Designing a nanobody against a DUF371 protein

The target, a DUF371 domain-containing protein from Ignisphaera aggregans: MPQQIHVEAYERLTARGHENIRALHRTTFELTKDSDVAIQGDCILGVKLDRAVADLSQEFRSAIKRDTAIVIIVLEVENLSDVVLARGSSRLTLEDHRRVVVRRSRFVGGETLAIESNKAARDIDRRLIEKLRSRDAEILVHIYVLDLGDVSTPTGLEGINLVKKL

The starting nanobody: QVQLQESGGGLVQAGGSLRLSCAASGSGFSSYTMGWYRQAPGKQREFVAISPRSILAAAGSVKGRFTISRDNAKNTVYLQMNSLEPEDTAVYYCNVDYRIVDYWGQGTQVTVSA

Predicted starting complex, target first:
Amino acid sequence: MPQQIHVEAYERLTARGHENIRALHRTTFELTKDSDVAIQGDCILGVKLDRAVADLSQEFRSAIKRDTAIVIIVLEVENLSDVVLARGSSRLTLEDHRRVVVRRSRFVGGETLAIESNKAARDIDRRLIEKLRSRDAEILVHIYVLDLGDVSTPTGLEGINLVKKL
Amino acid sequence: QVQLQESGGGLVQAGGSLRLSCAASGSGFSSYTMGWYRQAPGKQREFVAISPRSILAAAGSVKGRFTISRDNAKNTVYLQMNSLEPEDTAVYYCNVDYRIVDYWGQGTQVTVSA
Repeated sequence: MPQQIHVEAYERLTARGHENIRALHRTTFELTKDSDVAIQGDCILGVKLDRAVADLSQEFRSAIKRDTAIVIIVLEVENLSDVVLARGSSRLTLEDHRRVVVRRSRFVGGETLAIESNKAARDIDRRLIEKLRSRDAEILVHIYVLDLGDVSTPTGLEGINLVKKL
Repeated sequence: QVQLQESGGGLVQAGGSLRLSCAASGSGFSSYTMGWYRQAPGKQREFVAISPRSILAAAGSVKGRFTISRDNAKNTVYLQMNSLEPEDTAVYYCNVDYRIVDYWGQGTQVTVSA
């Protein structure tokens, strides 16, 4: 019997692939509203993004702008998925209108969704990246925010269960 | 195209219960992301519960009160709402995502009176 988990907030983003996606960047990955992949775009996982960090709901912004926020990002392309674990931060501004960036470091720019990620572009499942090398490819991004302040409670366990079900 | 049929809304007194249902057409239902959002007048649509594949996740604000479930044989997602409060008053929307295309129900009004 599946057990329901509780999250502080949830957002879903969509984007498309592109034949020039390389996903080799060692410290970040990015989704962009731009329709093309430039030569410096080796962090890009998706183009024609539907909503950037500035477009996220107020509820989600409140949840992720906390130093205790735990962020789980599930990347889904067709029947493949990959899971990214990261942190929110009270320093997040979520002000950029074109991009979503996830970083391994603690650096925060206006486009930064999450920091201290366990994965950058080069760490994403290469089978998934290969499917993204087509302009017809579709990527679905599920973003769950949990709160570390509930770690001594079922919330921390719920995050583990979510990862196991993926 | 995916067609959605919602049911179960209405007027209820505080402390009462309602069960929302949303049936979806189409094959591959187990791959759908299905869920529930709500929108009160003058507010943004907010997340209530979501089920990508076999995962069941609900907002912390409805913990202990609302339960999402799905029946893949009937292509249906449910929202069991218990211990309803006046602040739960909203239009509740079924959401289905298939191949990154969003489908939304027409919405069903839930009104919780004091």

The site is mostly beta strand. In the starting design, the binder's CDR2 loop and nearby framework pair backbone to backbone with the target's Ile5 and Val7. CDR2 also reaches the target's Tyr10, Glu76 and His142, while CDR3 meets its Arg12, Thr14 and Glu138. Numbering runs sequentially along each chain, with no antibody scheme, and all substitutions are in the binder. Every structure and outcome here is predicted by computer, and none is measured.

1. What happens on changing isoleucine 55 to tyrosine and alanine 58 to serine? Ile55 touches the target's Leu162, Lys165 and Leu166, while Ala58 rests on its Gln4 and pairs with its strand. The candidate ranks lower than the start. Ser58 adds hydrogen bonds to the target's Gln4 and His6, but Tyr55 loses Leu162 and the binder's Ala57 leaves Ile5. The lost packing may outweigh the polar gains.

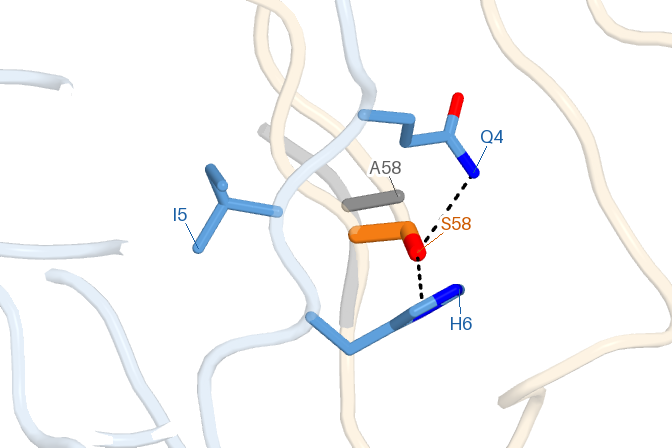
Alanine 58 to serine beside the target's Gln4, Ile5 and His6, with the old side chain gray, the new one orange and the target blue. Only one of the repeated predictions is pictured each time, with dashes for its possible hydrogen bonds; the discussion ignores those that don't recur across predictions.

2. How about serine 31 to leucine with proline 52 to aspartate? Ser31 has no lasting target contact, and Pro52 lies against the target's His142. This pair ranks higher and becomes the best design so far. Asp52 keeps His142 and hydrogen-bonds to the target's Tyr144, despite sitting near the like charge of Glu76. Leu31 makes no steady contact, so Asp52 is the likelier cause, though it is not tested alone.

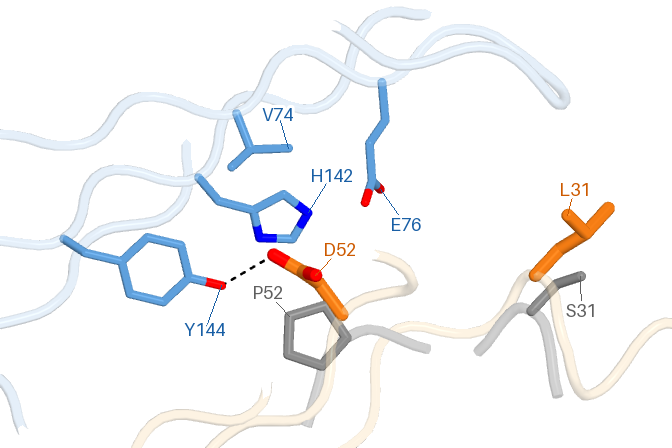
Proline 52 to aspartate and serine 31 to leucine, with the target's Glu76, His142 and Tyr144.

3. What of aspartate 52 to tyrosine and arginine 53 to tyrosine? Asp52 bonds to the target's Tyr144, and Arg53 forms a salt bridge with its Glu76 and a hydrogen bond to the Glu78 backbone. The result is far inferior by the score. No reliable binding arrangement emerges, perhaps because two bulky rings displace these polar links.

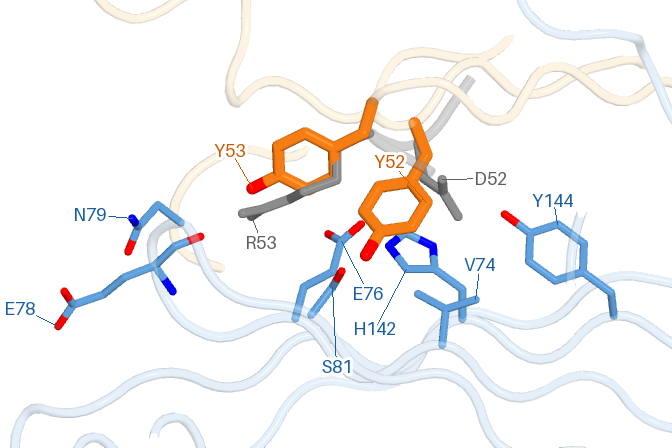
Aspartate 52 and arginine 53 to tyrosine, laid onto the earlier pose near the target's Glu76, Glu78 and Tyr144.

4. Does changing isoleucine 50 to leucine matter? Ile50 sits against the target's Tyr10 and Tyr144. The candidate ranks lower than the best design so far. Leu50 touches the same rings, so the contacts do not explain the drop; isoleucine's branching may simply fit better.

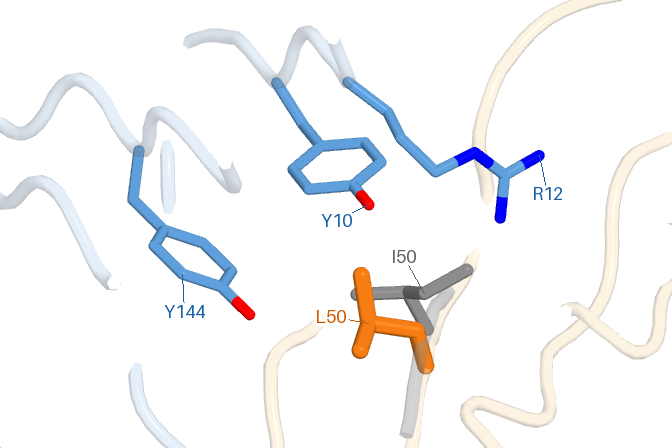
Isoleucine 50 to leucine beside the target's Tyr10 and Tyr144.

5. How do leucine 56 to asparagine and arginine 99 to asparagine fare? Leu56 covers the target's Pro2 and Gln4 and bonds through its backbone to Ile5, while Arg99 forms a salt bridge with the target's Glu138. Together they rank far lower, and the binder's placement becomes uncertain. Losing either the nonpolar cover or the charge pair could be responsible.

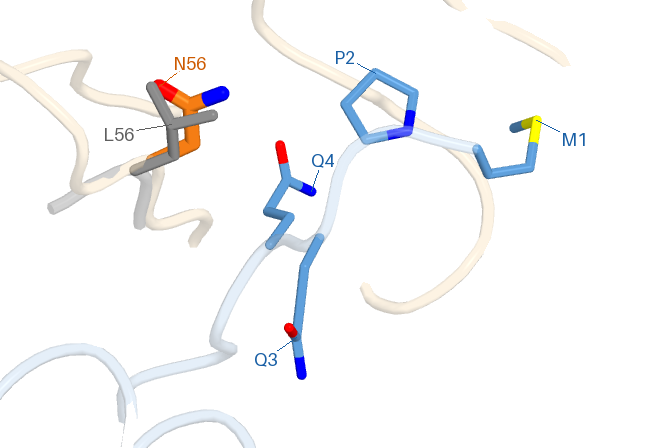
Leucine 56 to asparagine near the target's Pro2, Gln3 and Gln4.

6. What follows from alanine 57 to asparagine? Ala57 nestles among the target's Ile5, Val7 and Tyr144. This single substitution is far inferior by the score, and the complex cannot be modelled with confidence. A larger, polar side chain probably does not fit this tight, nonpolar spot.

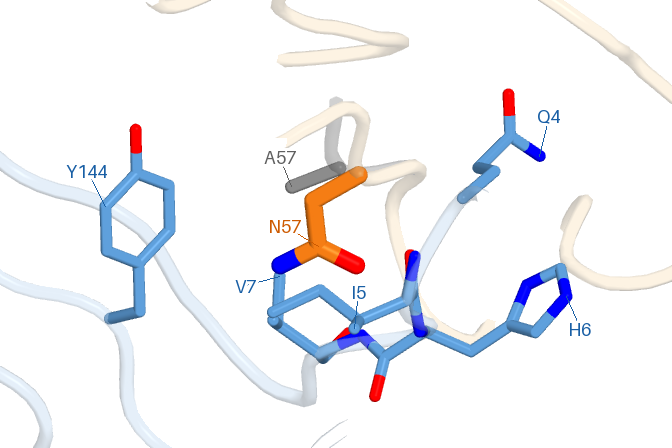
Alanine 57 to asparagine, laid onto the earlier pose among the target's Ile5, Val7 and Tyr144.

7. And threonine 33 to serine with arginine 53 to tyrosine? Thr33 touches the target's His142, and Arg53 engages its Glu76, Glu78 and Asn79. The candidate ranks lower. Ser33 hydrogen-bonds to Glu76 and His142, but Tyr53 retains only Glu76, without the salt bridge, which may account for the decline. Since a pose survives here, Tyr53 alone probably does not explain candidate 3.

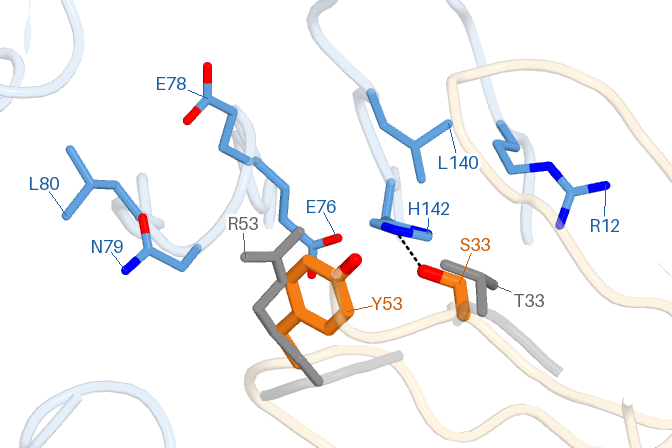
Arginine 53 to tyrosine and threonine 33 to serine, with the target's Glu76, Glu78, Asn79 and His142.

8. What comes of threonine 33 to histidine and alanine 58 to leucine? Thr33 meets the target's His142, and Ala58 lies along its strand by Gln4. By the score, the pair is far inferior. His33 gains a hydrogen bond to the target's Glu76 and Leu58 keeps the strand pairing, but the binder's Ile50 loses Tyr144 and its Arg53 loses Glu78 and Asn79. The added bulk may shift CDR2.

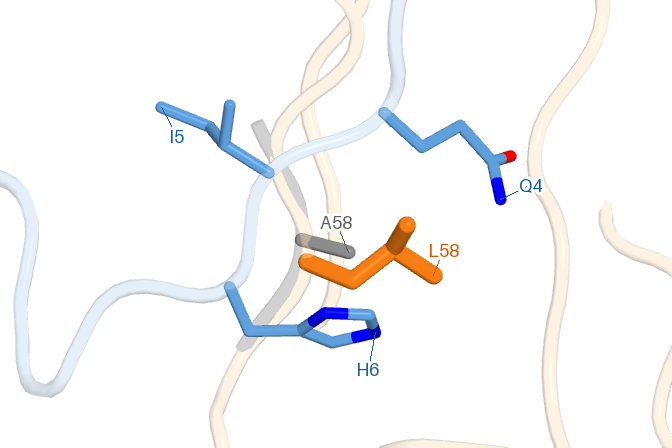
Alanine 58 to leucine beside the target's Gln4, Ile5 and His6.

9. Where do isoleucine 50 to phenylalanine and leucine 56 to tyrosine lead? Ile50 contacts the target's Tyr10 and Tyr144, and Leu56 its Pro2 and Gln4. This candidate ranks far lower, with no dependable docking. One or both rings may be too large for spaces that suit aliphatic side chains.

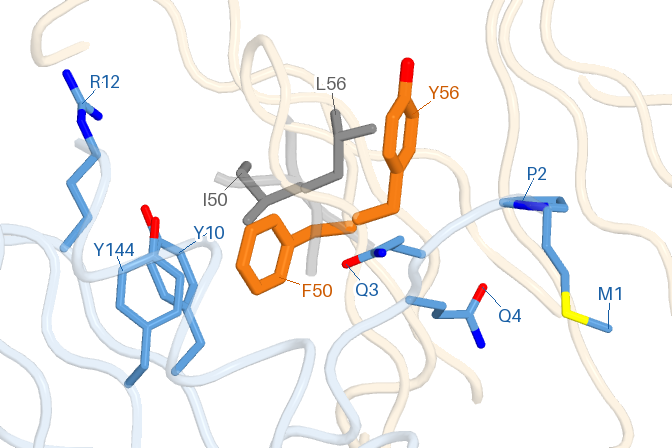
Leucine 56 to tyrosine and isoleucine 50 to phenylalanine, with the target's Pro2, Gln4, Tyr10 and Tyr144.

10. What about arginine 53 to glutamine with aspartate 102 to glutamate? Arg53 has its salt bridge to the target's Glu76, and Asp102 has one to the target's Arg12. The candidate is superior by the score, and both substitutions carry forward. Gln53 gives up the charge pair but hydrogen-bonds to Glu76 and Glu78, while Glu102 keeps Arg12. The binder's Tyr32 and Ile55 also gain contacts, suggesting a closer fit, though neither substitution can be credited alone.

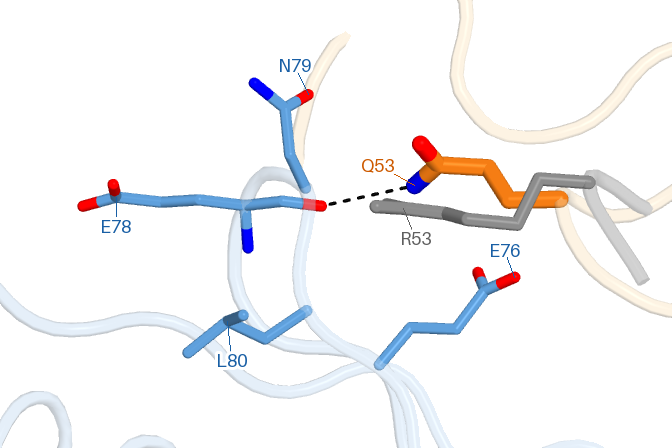
Arginine 53 to glutamine beside the target's Glu76, Glu78 and Asn79.

11. What does serine 54 to valine do? Ser54 hydrogen-bonds to the target's Ser81 and touches its Leu166. Valine ranks higher, giving a new best design so far. It settles against the target's Val74, and this nonpolar match seems worth more than the hydrogen bond and a few peripheral contacts that disappear.

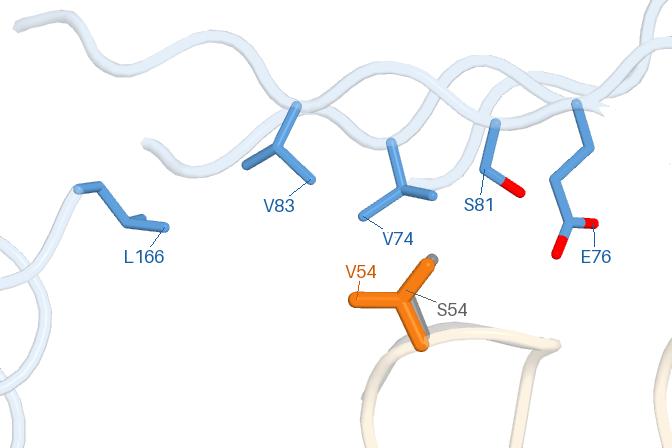
Serine 54 to valine near the target's Val74, Ser81, Val83 and Leu166.

12. How does valine 54 to methionine compare? Val54 leans on the target's Val74. The two designs rank about level, so valine stays. Met54 also reaches the target's Ser81, Val83 and Leu166, but the cost of ordering a flexible side chain may cancel that gain.

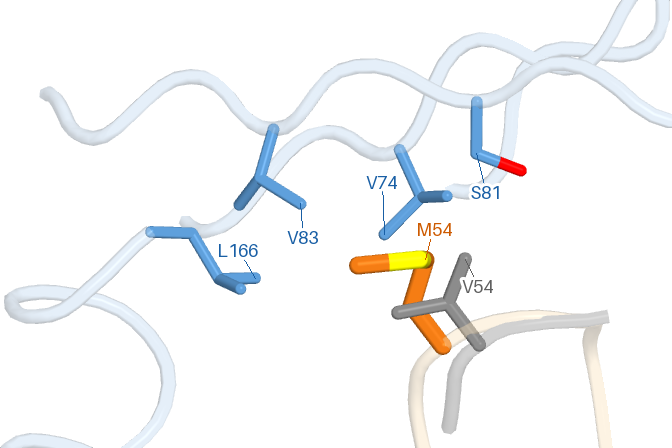
Valine 54 to methionine with the target's Val74, Ser81, Val83 and Leu166.

13. What results from aspartate 52 to isoleucine and asparagine 95 to aspartate? Asp52 touches the target's Val74 and His142 and bonds to Tyr144, while Asn95 hydrogen-bonds to the target's Arg12. The candidate ranks far lower and finds no trustworthy pose. Isoleucine cannot make the Tyr144 bond, and Asp95 adds charge near the binder's acidic Asp97 and Glu102; either could hurt.

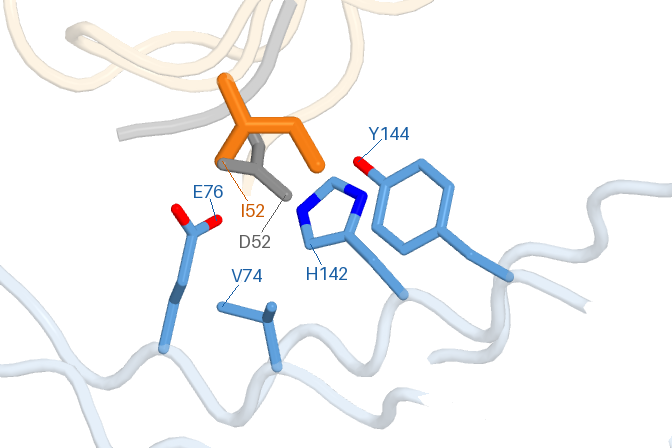
Aspartate 52 to isoleucine, laid onto the earlier pose by the target's Val74, His142 and Tyr144.

14. What is the effect of alanine 58 to tyrosine with isoleucine 100 to leucine? Ala58 pairs with the target's Ile5 and Val7, and Ile100 rests on its Thr14 and Glu138. The outcome is far inferior by the score, with the binder's position unresolved. A large ring beside the paired strand is the likelier problem, though Leu100 may contribute.

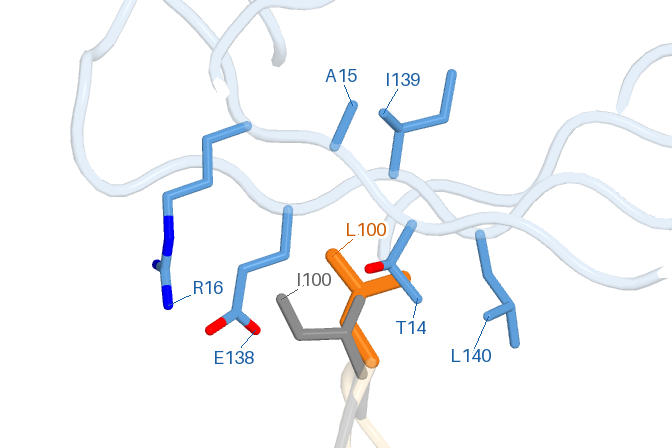
Isoleucine 100 to leucine, laid onto the earlier pose near the target's Thr14, Glu138 and Leu140.

15. How do alanine 57 to isoleucine and alanine 58 to valine perform? Ala57 touches the target's Ile5 and Tyr144, and Ala58 bonds to the target's backbone. They rank far lower, and the predicted interface is unreliable. Branched residues generally suit strands, but here they may hold the backbones apart.

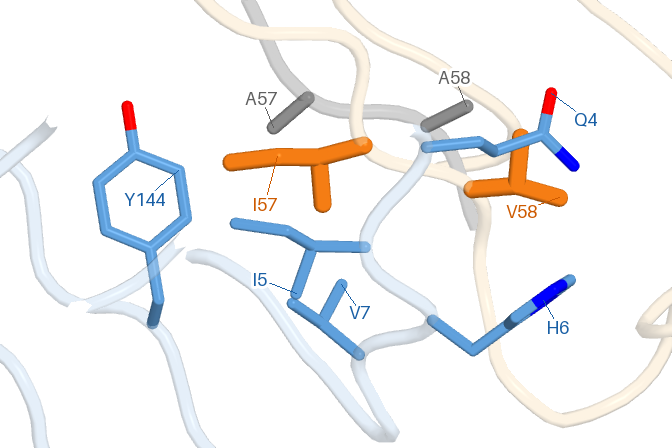
Alanine 57 to isoleucine and alanine 58 to valine, with the target's Ile5, Val7 and Tyr144.

16. What about alanine 57 to tryptophan on its own? Ala57 lies between the target's Ile5 and Tyr144. This candidate also ranks far lower, without a credible pose. Polar, branched and aromatic replacements have now all fared badly, which points to size as the limit.

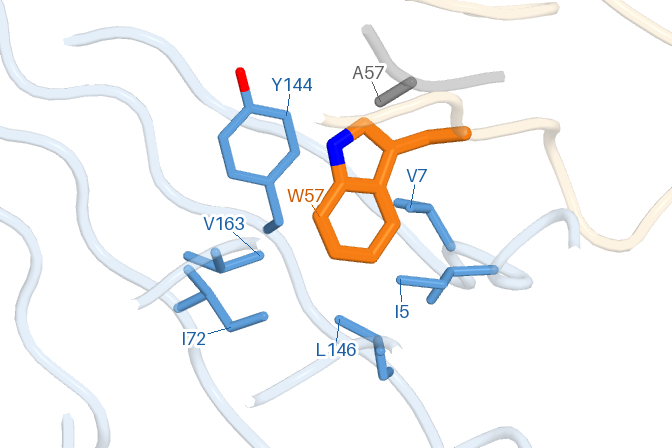
Alanine 57 to tryptophan among the target's Ile5, Val7, Ile72 and Tyr144.

17. What happens with aspartate 52 to lysine and glutamine 53 to arginine? Asp52 bonds to the target's Tyr144 near its Glu76, and Gln53 bonds to Glu76 and Glu78. The pair is far inferior by the score. Lys52 forms a salt bridge with Glu76 but loses Tyr144, Arg53 only grazes the target's Ser81, and the binder's Ile50 and Val54 lose packing. Matching the charge seems to cost the loop its fit.

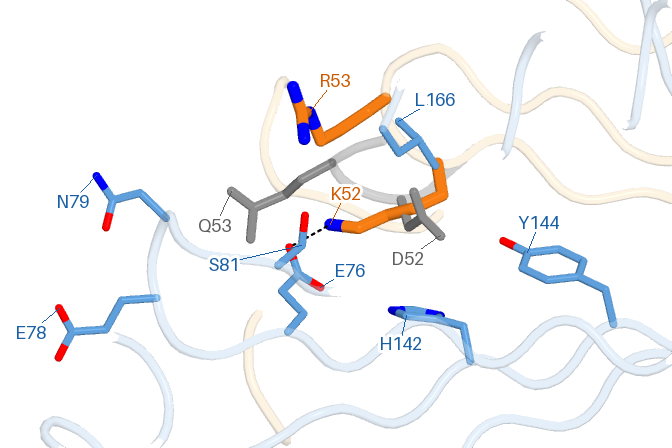
Aspartate 52 to lysine and glutamine 53 to arginine, with the target's Glu76, Glu78, Ser81 and Tyr144.

18. How does aspartate 97 to valine fare? Asp97 touches the target's Leu140 and forms a salt bridge with its Arg12. The substitution ranks higher and is kept. Val97 contacts both residues without the charge pair. A nonpolar side chain probably suits Leu140 and the arginine's hydrocarbon stem, while the binder's Glu102 still supplies the opposite charge.

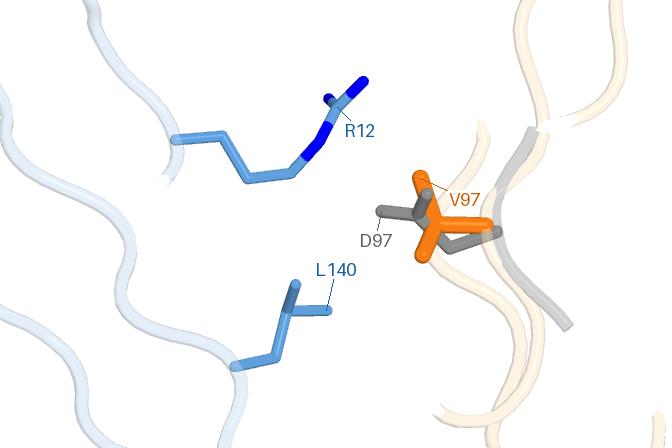
Aspartate 97 to valine beside the target's Arg12 and Leu140.

Candidate 18 is the best overall. It ranks far higher than the start and has a confidently predicted interface, carrying Leu31, Asp52, Gln53, Val54, Val97 and Glu102.

Its sequence: QVQLQESGGGLVQAGGSLRLSCAASGSGFSLYTMGWYRQAPGKQREFVAISDQVILAAAGSVKGRFTISRDNAKNTVYLQMNSLEPEDTAVYYCNVVYRIVEYWGQGTQVTVSA

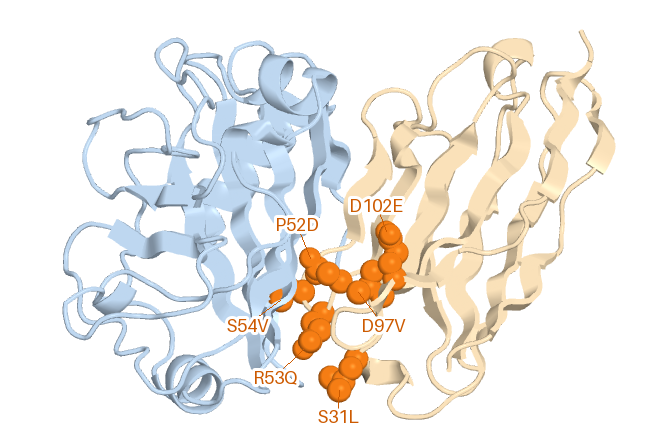
The final complex, with the target pale blue, the binder pale orange and the side chains that differ from the start as orange spheres.

The predictions favor a binder that pairs with the target's strand at Ile5 and Val7 through binder residues 56, 58 and 60. Position 57 appears to need alanine's small size. Alanine is also the safest choice at 58 and leucine at 56, although their replacements come only in pairs. Nonpolar side chains are favored elsewhere on the binder: Ile50 against the target's Tyr10 and Tyr144, valine or methionine at 54 against Val74, and Val97 against Arg12 and Leu140.

Among polar contacts, the favored design has Asp52 bonding to the target's Tyr144, Gln53 to Glu76 and Glu78, Asn95 and Glu102 to Arg12, and Arg99 to Glu138. The predictions argue against bulk beside the paired strand, aromatic rings at the CDR2 positions tried, and salt bridges or hydrogen bonds gained at the expense of close packing.